# Tuning an antibody Fv against tRNA 2-thiouridine synthesizing protein A

The surface this antibody covers centres on a helix that mixes leucines with charged side chains, together with a neighbouring strand and loops from both ends of the chain. It belongs to tRNA 2-thiouridine synthesizing protein A from Hyphomicrobiales.

Target sequence: MAVKRRMAALLPVAGQGAYDTGMKTIPLDLRGLKCPLPVLRVRKALGEAAAGSLLVVECTDPLTSIDLPNLIRETGDAIESRPGEGPVLVFHIRKTASADPREPTP

Starting antibody: VH: QVQLKESGPGLVQPSQTLSLTCTVSGFSLTDYKVNWVRQATGRGLEWMGGVNVKDYANYNSALKSRLTITRDTSKSQVFLKMHSLQSEDTATYYCAREESDGFGNSYGMDAWGQGTTVTVSS VL: DIQMTQSPASLSASLGETVTIECRASEDIDNELAWYQQKPGKSPQLLIYNADNLATGVPSRFSGSGSGTQYSLKINSLQSEDVASYFCQHDLPFPYTFGGGTKLELK

Predicted structure:
Amino acid sequence: MAVKRRMAALLPVAGQGAYDTGMKTIPLDLRGLKCPLPVLRVRKALGEAAAGSLLVVECTDPLTSIDLPNLIRETGDAIESRPGEGPVLVFHIRKTASADPREPTP
Amino acid sequence: QVQLKESGPGLVQPSQTLSLTCTVSGFSLTDYKVNWVRQATGRGLEWMGGVNVKDYANYNSALKSRLTITRDTSKSQVFLKMHSLQSEDTATYYCAREESDGFGNSYGMDAWGQGTTVTVSS
Amino acid sequence: DIQMTQSPASLSASLGETVTIECRASEDIDNELAWYQQKPGKSPQLLIYNADNLATGVPSRFSGSGSGTQYSLKINSLQSEDVASYFCQHDLPFPYTFGGGTKLELK
Repeated sequence: MAVKRRMAALLPVAGQGAYDTGMKTIPLDLRGLKCPLPVLRVRKALGEAAAGSLLVVECTDPLTSIDLPNLIRETGDAIESRPGEGPVLVFHIRKTASADPREPTP
Repeated sequence: QVQLKESGPGLVQPSQTLSLTCTVSGFSLTDYKVNWVRQATGRGLEWMGGVNVKDYANYNSALKSRLTITRDTSKSQVFLKMHSLQSEDTATYYCAREESDGFGNSYGMDAWGQGTTVTVSS
Repeated sequence: DIQMTQSPASLSASLGETVTIECRASEDIDNELAWYQQKPGKSPQLLIYNADNLATGVPSRFSGSGSGTQYSLKINSLQSEDVASYFCQHDLPFPYTFGGGTKLELK
């Protein structure tokens, strides 16, 4: 039910310019979700994303300003853009090939 | 007709490597993720891992050090290779498809193979 | 990793009764929960996805409910073909985990 509302979310999020970049863009509408859900959802999406993908993540939980950078430090992916001012916190997260701890290990 | 079928050896020695093949028909691996799930006799189900439509694999953290899941979309096959087998790896091994929308959502594993039983003994 | 705790482990019920099986997640999984039925000697089959959506071909006497960390599977008007083991499973995040199962038998 509520778990699937982000499937109907717009692509792209306002101000991201996804049409202009030619990048693979994965929109995640996490507005209204509270800890721990934004982190869990981003972790799941990163586990499925190919290297080079750009996650455009919209959040409203203020804890995401701490929790998402911490998650990305742990995974070794990159935050290319942090939220500006406003009630919606927008993160641009780049999936990197060398930094995914969930890759198969020898 | 959607079908998945597991195949591989029924008996394997301890410390050896298990190789299983899941052959699918009635759908394309470019459209569905395929997971491996195992079940010891009279026990619960354990997700081992899966490979998605973009060739990206995820693993159960307990198994990932010895487990590799790959696929060949042109042959409609998904492969499981698991090293260093022990008696606790004796189980029925299933492959199952999973619809995924590419945004991290999943809609359950809606088609399963019949399973193949692997016994680890000397 | 998220742990799924399923109860009861076994249960006996009569034809026509309503039964309920519980599943608890160790963290909020936001309705990312599936239920599977496994009849004796057979592969699992999907019953419910996303906590409360019936899979194709599943009889309407099955229903799922819950939110957050607490979820239930209900079988109204139990029939003999419902004798099976039932498992819950979450898909948020990786790794996926299953509950320990509930074996349903007829009295």

All structures and changes in binding here are computed, not measured.

Antibody residues carry H: (heavy chain) or L: (light chain), and residues without a prefix are the target's. Numbering runs sequentially along each chain. Each step mutates the incumbent, the best design so far, and is compared with it.

## Step 1: H:N105G

What happens when this CDR-H3 asparagine becomes glycine?

Prediction: H:N105G scores below the incumbent and is dropped. H:Asn105 rests against Lys4, whereas the variant cannot be placed reliably on the target. Glycine removes the contacting side chain and may also loosen the loop.

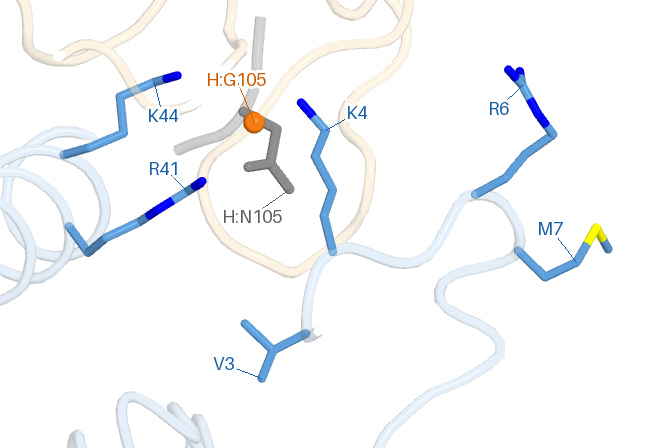
H:N105G, with the old side chain gray, the new one orange, and target residues including Lys4, Arg41 and Lys44 blue. In every panel, a dashed line is a polar contact in that particular model; the text counts only contacts that most of the models share.

## Step 2: L:E32D

Does the length of this CDR-L1 acid matter?

Prediction: L:E32D leaves predicted affinity about level, so glutamate stays. Aspartate keeps the salt bridges to Lys4 and Arg41 but loses the packing against Arg41. The pose shifts, and L:Asp30 gains a backbone hydrogen bond to Arg41, which may compensate.

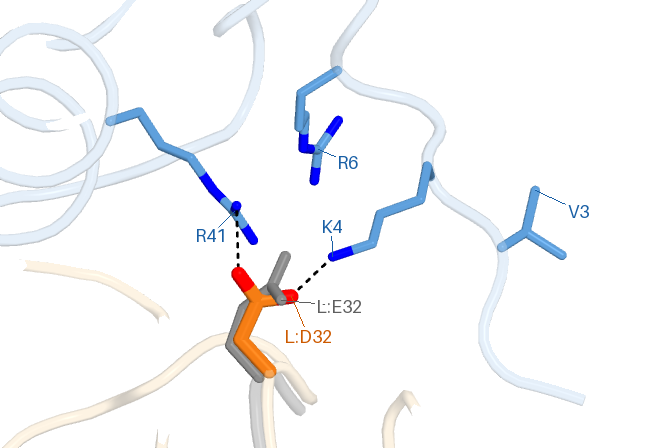
L:E32D beside target Val3, Lys4, Arg6 and Arg41.

## Step 3: H:S100K/H:Y107W

How does CDR-H3 respond to a lysine and a tryptophan together?

Prediction: The modelled interaction gets weaker with H:S100K/H:Y107W, and neither mutation is kept. Beforehand, H:Ser100 grazes Glu48 and H:Tyr107 lies against Lys4; afterwards, no dependable pose emerges. Extra positive charge near a basic surface or the larger ring could be responsible, but their effects cannot be separated.

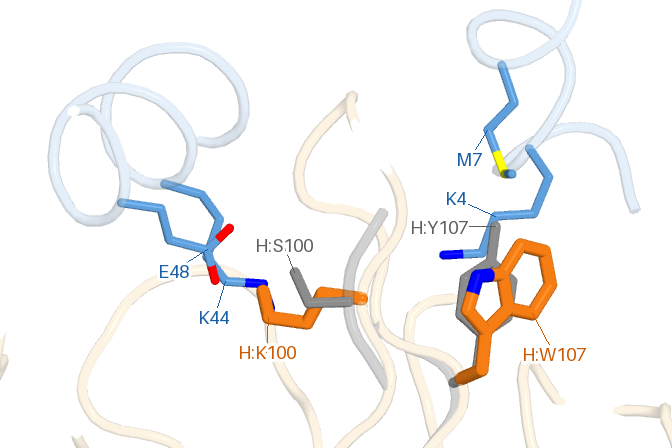
H:S100K/H:Y107W laid onto the incumbent's pose, with target Lys4, Met7, Lys44 and Glu48.

## Step 4: L:E32I

What if the CDR-L1 glutamate becomes a hydrophobic isoleucine?

Prediction: L:E32I is predicted to diminish binding and is set aside. Isoleucine cannot form the glutamate's salt bridges to Lys4 and Arg41, and the variant's placement is uncertain. Since aspartate is tolerated, negative charge appears to matter more here than exact length.

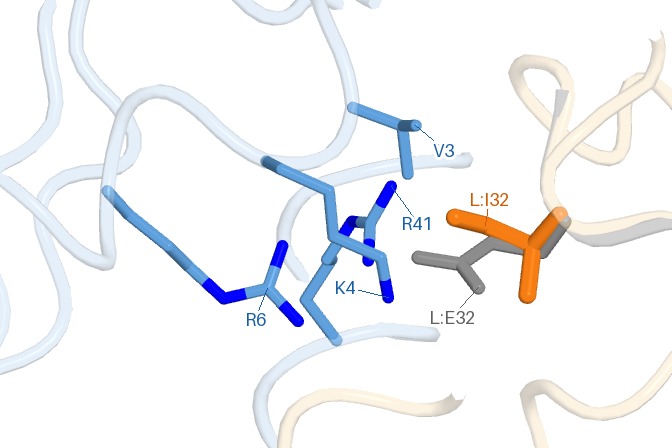
L:E32I superimposed on the incumbent's pose, near target Lys4, Arg6 and Arg41.

## Step 5: L:D30A/L:D52K

What follows when one light-chain aspartate becomes alanine and another lysine?

Prediction: Predicted affinity falls with L:D30A/L:D52K, so both aspartates remain. In the incumbent, L:Asp30 touches Leu37 and forms a salt bridge with Arg41, while L:Asp52 in CDR-L2 has no consistent partner. The variant lacks a convincing pose. Making the light chain more positive plausibly suits this basic patch poorly, though neither mutation is tested alone.

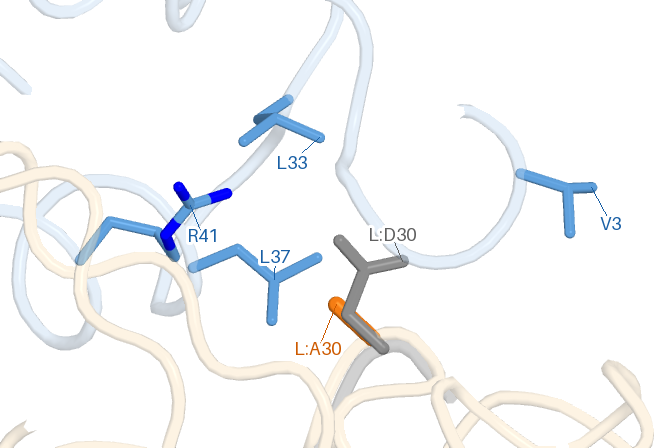
L:D30A with target Val3, Leu33, Leu37 and Arg41.

## Step 6: H:K54E

What does reversing a charge in CDR-H2 do?

Prediction: H:K54E is predicted to boost binding, and the variant becomes the incumbent. The lysine has no lasting target contact. Glutamate forms a salt bridge with Lys24, packs against Ala50 and makes a backbone hydrogen bond to Arg102. Elsewhere, H:Phe103 picks up Met7 and Ala8. The likely benefit is an acid facing a target lysine that the old side chain would tend to repel.

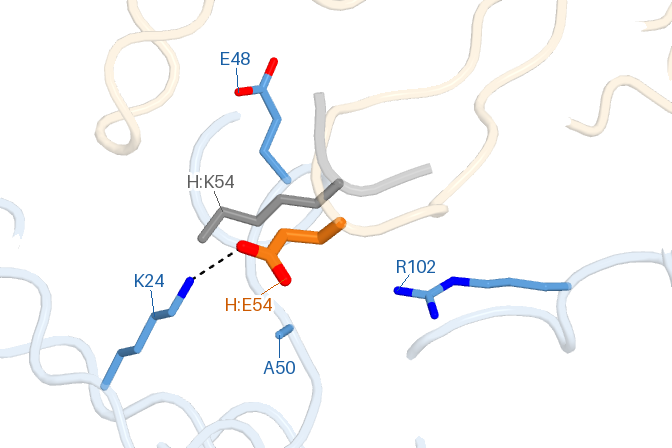
H:K54E among target Lys24, Glu48, Ala50 and Arg102.

## Step 7: H:S100T

Does adding a methyl group to this CDR-H3 serine make a difference?

Prediction: H:S100T scores about even with the incumbent and is not adopted. Threonine, like serine, only brushes Glu48. A close approach between the like charges of H:Lys33 and Lys44 disappears, without evident benefit.

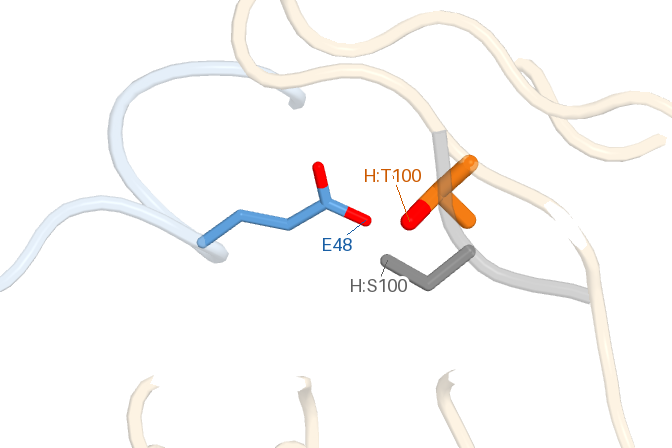
H:S100T next to target Glu48.

## Step 8: H:F103Y

What happens when this CDR-H3 ring carries a hydroxyl?

Prediction: With H:F103Y, the modelled interaction is essentially unchanged, and phenylalanine stays. H:Phe103 contacts Met7, Ala8, Ile26 and Pro27, while tyrosine retains only Pro27. This suggests that the ring's wider packing contributes little.

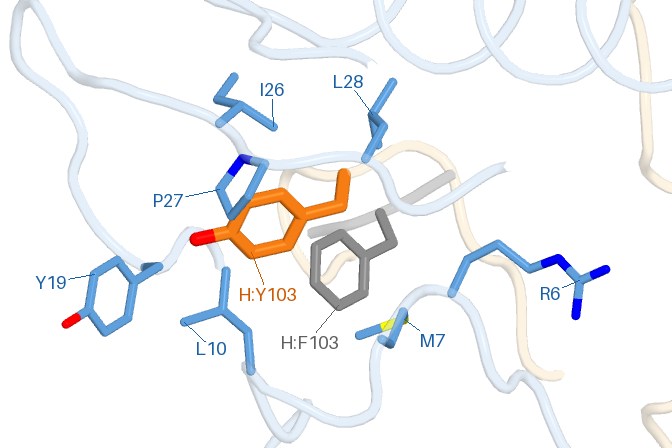
H:F103Y with target residues including Met7, Ile26, Pro27 and Leu28.

## Step 9: L:D28Y

How does tyrosine fare in place of this CDR-L1 aspartate?

Prediction: Predicted affinity falls sharply with L:D28Y, which is discarded. L:Asp28 sits against Leu37, and the variant has no trustworthy pose. An aromatic ring can pair well with leucine, but there may be too little room here, or the lost charge may matter. The original contact alone does not explain so large a drop.

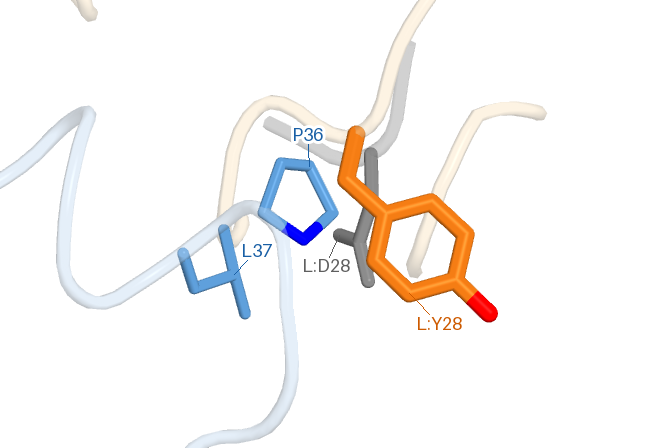
L:D28Y placed on the incumbent's pose, beside target Pro36 and Leu37.

## Step 10: H:G104F

What comes of replacing a CDR-H3 glycine with phenylalanine?

Prediction: H:G104F makes little difference to predicted binding, so the incumbent stands. Glycine's backbone hydrogen bond to Lys44 gives way to ring contacts with Ile26, Leu28, Ala45 and Glu48. Meanwhile, H:Tyr56 trades Gly47 for Ala50, H:Phe103 leaves Pro27, and H:Ser106 loses its hydrogen bond to Lys44. The gains and losses seem to cancel.

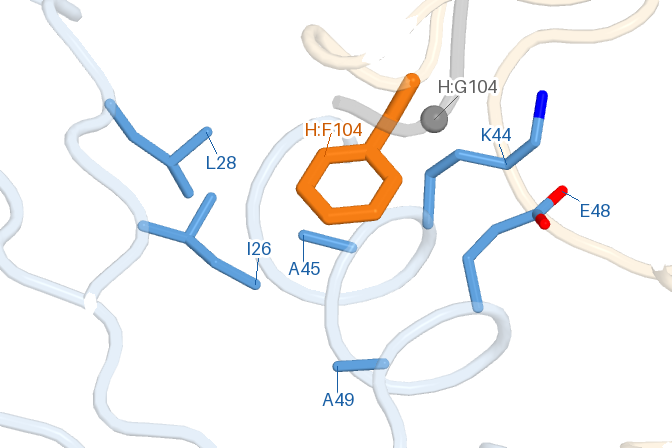
H:G104F amid target Ile26, Leu28, Lys44, Ala45 and Glu48.

## Step 11: H:F103H/L:L92F

What do histidine in CDR-H3 and phenylalanine in CDR-L3 do together?

Prediction: H:F103H/L:L92F scores far below the incumbent and is rejected. H:Phe103 covers Met7, Ala8, Ile26 and Pro27, and L:Leu92 meets Leu40 and Arg41, but the variant cannot be positioned with confidence. Histidine may fit its surroundings poorly, or the new light-chain ring may crowd the helix; the pairing leaves this open.

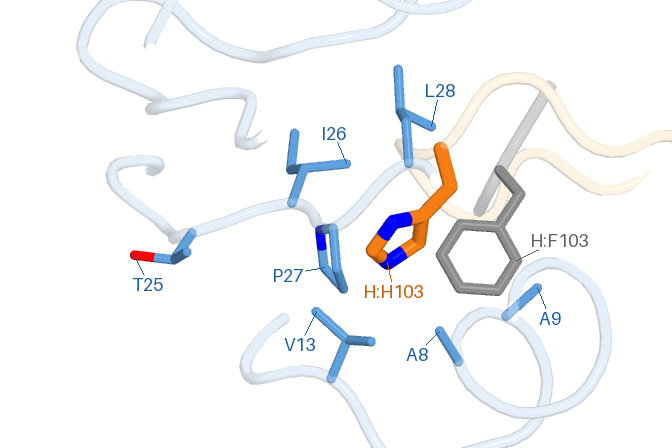
H:F103H with target residues including Ala8, Ile26 and Pro27.

## Step 12: H:Y56I/L:L92I

What is the effect of placing isoleucine in both CDR-H2 and CDR-L3?

Prediction: The modelled interaction gets much stronger with H:Y56I/L:L92I, and both mutations join the incumbent. H:Tyr56 contacts Gly47 and Arg102 and hydrogen-bonds to Lys95; isoleucine instead settles against Glu48, Ala49 and Ala50. L:Ile92 keeps leucine's contacts with Leu40 and Arg41 and adds Lys44. The pose shifts, and H:Lys33 no longer sits close to Lys44.

Compact, branched side chains may fit the helix and the alanines beyond it more snugly, although neither mutation can be credited alone. The two lysines also separate in step 7 without benefit, so that is probably not the main cause.

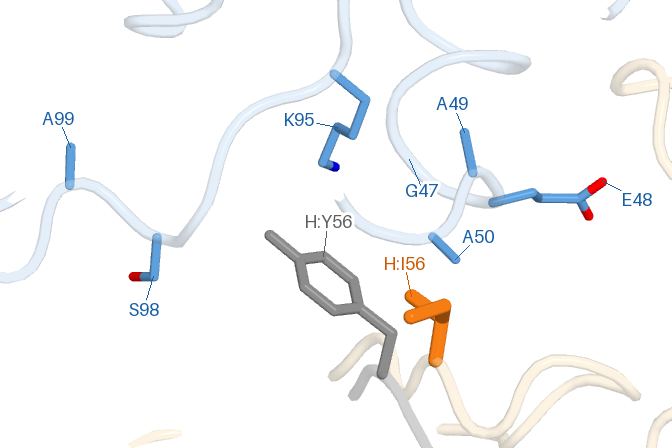
H:Y56I near target Gly47, Glu48, Ala49, Ala50 and Lys95.

## Step 13: H:F103E/L:P93M

How do glutamate in CDR-H3 and methionine in CDR-L3 combine?

Prediction: Predicted affinity rises with H:F103E/L:P93M, and the pair is carried forward. H:Glu103 keeps phenylalanine's contacts with Ile26 and Pro27 but loses Met7. L:Met93 keeps proline's contact with Leu40 but loses Arg43. In the shifted pose, Arg41 gains hydrogen bonds from H:Asn105 and the backbone of L:Asp30. However, H:Ile56 and the H:Gly104 backbone release Glu48, and L:Ile92 leaves Lys44.

Neither new side chain adds a partner, so the benefit may be indirect, through better engagement of Arg41. Which mutation drives it is unknown.

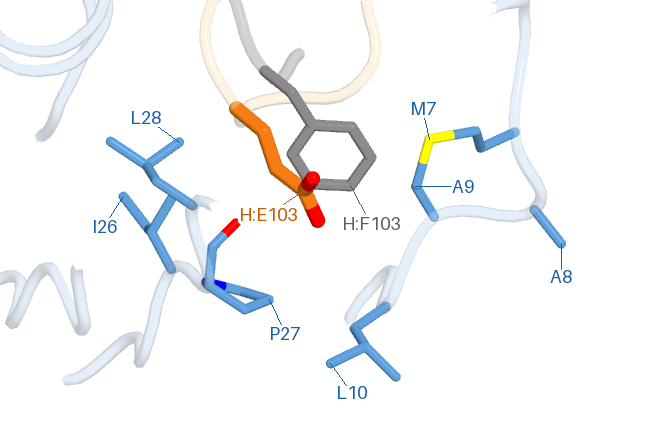
H:F103E beside target Met7, Ile26, Pro27 and Leu28.

## Step 14: H:G102P/H:G104F

What if two CDR-H3 glycines become proline and phenylalanine?

Prediction: H:G102P/H:G104F is predicted to diminish binding, so both glycines stay. H:Gly102 skims Ile26, while proline finds no steady partner. H:Phe104 reaches Ile26, Leu28 and Ala45 but gives up the backbone hydrogen bond to Lys44. As the pose moves, H:Glu103 loses Ile26 and Pro27, H:Asn105 loses its bond to Arg41, and H:Lys33 approaches Lys44 again.

A stiffer, bulkier loop may displace useful neighbours. H:G104F alone is neutral in step 10, but on a different incumbent, so proline cannot take all the blame with certainty.

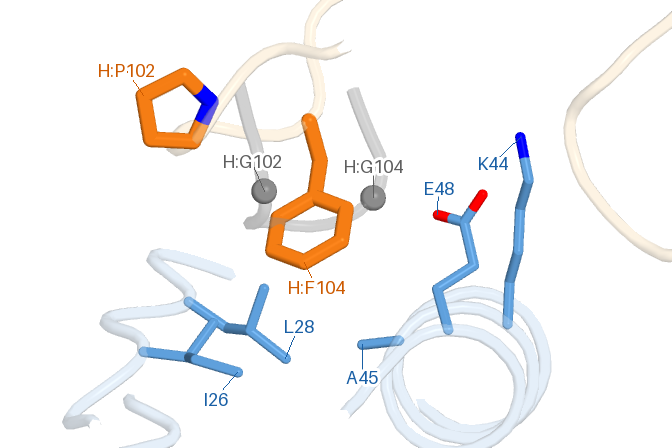
H:G102P/H:G104F with target Ile26, Leu28, Lys44, Ala45 and Glu48.

## Step 15: H:N52W

How does tryptophan compare with this CDR-H2 asparagine?

Prediction: H:N52W holds predicted affinity roughly steady and is not retained. Asparagine's hydrogen bond to the Glu48 backbone is replaced by packing against Ala18. The pose shifts, H:Glu99 gains Pro12, and H:Ile56 loses Ala49, apparently an even exchange.

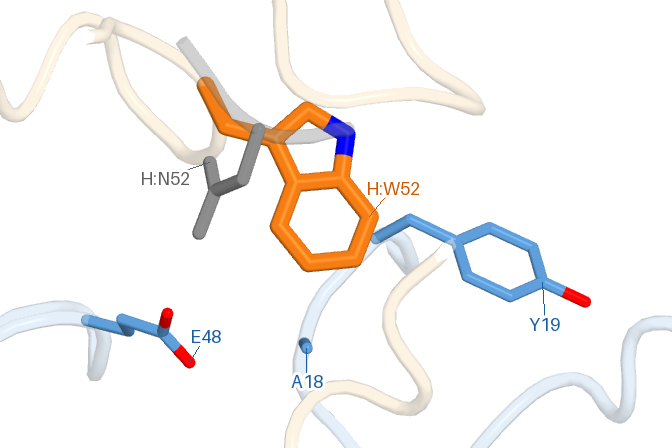
H:N52W near target Ala18, Tyr19 and Glu48.

## The design with H:K54E/H:Y56I/H:F103E/L:L92I/L:P93M

The best design combines the mutations of steps 6, 12 and 13. It scores far above the starting antibody, and its interface is modelled with confidence.

Final sequence: VH: QVQLKESGPGLVQPSQTLSLTCTVSGFSLTDYKVNWVRQATGRGLEWMGGVNVEDIANYNSALKSRLTITRDTSKSQVFLKMHSLQSEDTATYYCAREESDGEGNSYGMDAWGQGTTVTVSS VL: DIQMTQSPASLSASLGETVTIECRASEDIDNELAWYQQKPGKSPQLLIYNADNLATGVPSRFSGSGSGTQYSLKINSLQSEDVASYFCQHDIMFPYTFGGGTKLELK

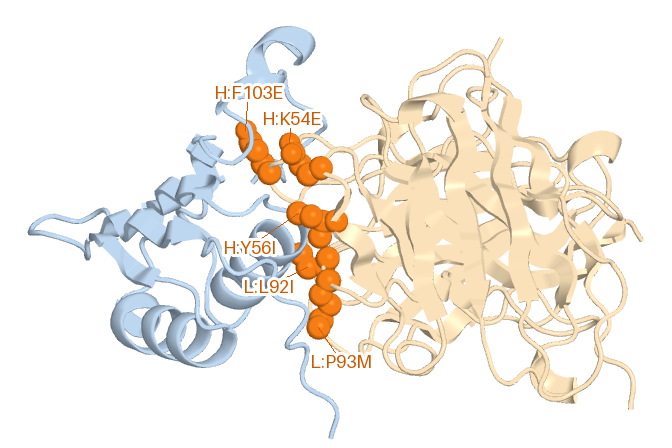
The whole final complex, with the target pale blue, the antibody pale orange and the mutated side chains as orange spheres.

## What this target wants from a binder

The predictions favor acids facing the target's basic residues: H:Glu54 for Lys24, and L:Asp30 and L:Glu32 for Arg41, with aspartate an acceptable substitute for L:Glu32. Hydrogen bonds complete this polar network, from H:Asn105 to Arg41 and from the backbones of H:Gly104 and L:Asp91 to Lys44.

Around it, they favor aliphatic packing, with H:Ile56 on Ala49 and Ala50, and L:Ile92 and L:Met93 on Leu40, although each is tested only within a pair. The unmutated rings of L:Phe94 and L:Tyr96 lie against Lys44. Contact with Ile26 and Pro27 does not appear to need a ring, since H:Glu103 supplies it.

The predictions argue against removing acids from CDR-L1 or trimming H:Asn105 to glycine. Larger aromatic side chains bring no predicted gain wherever they are tried, even when they add contacts, so judge each new contact together with those it displaces.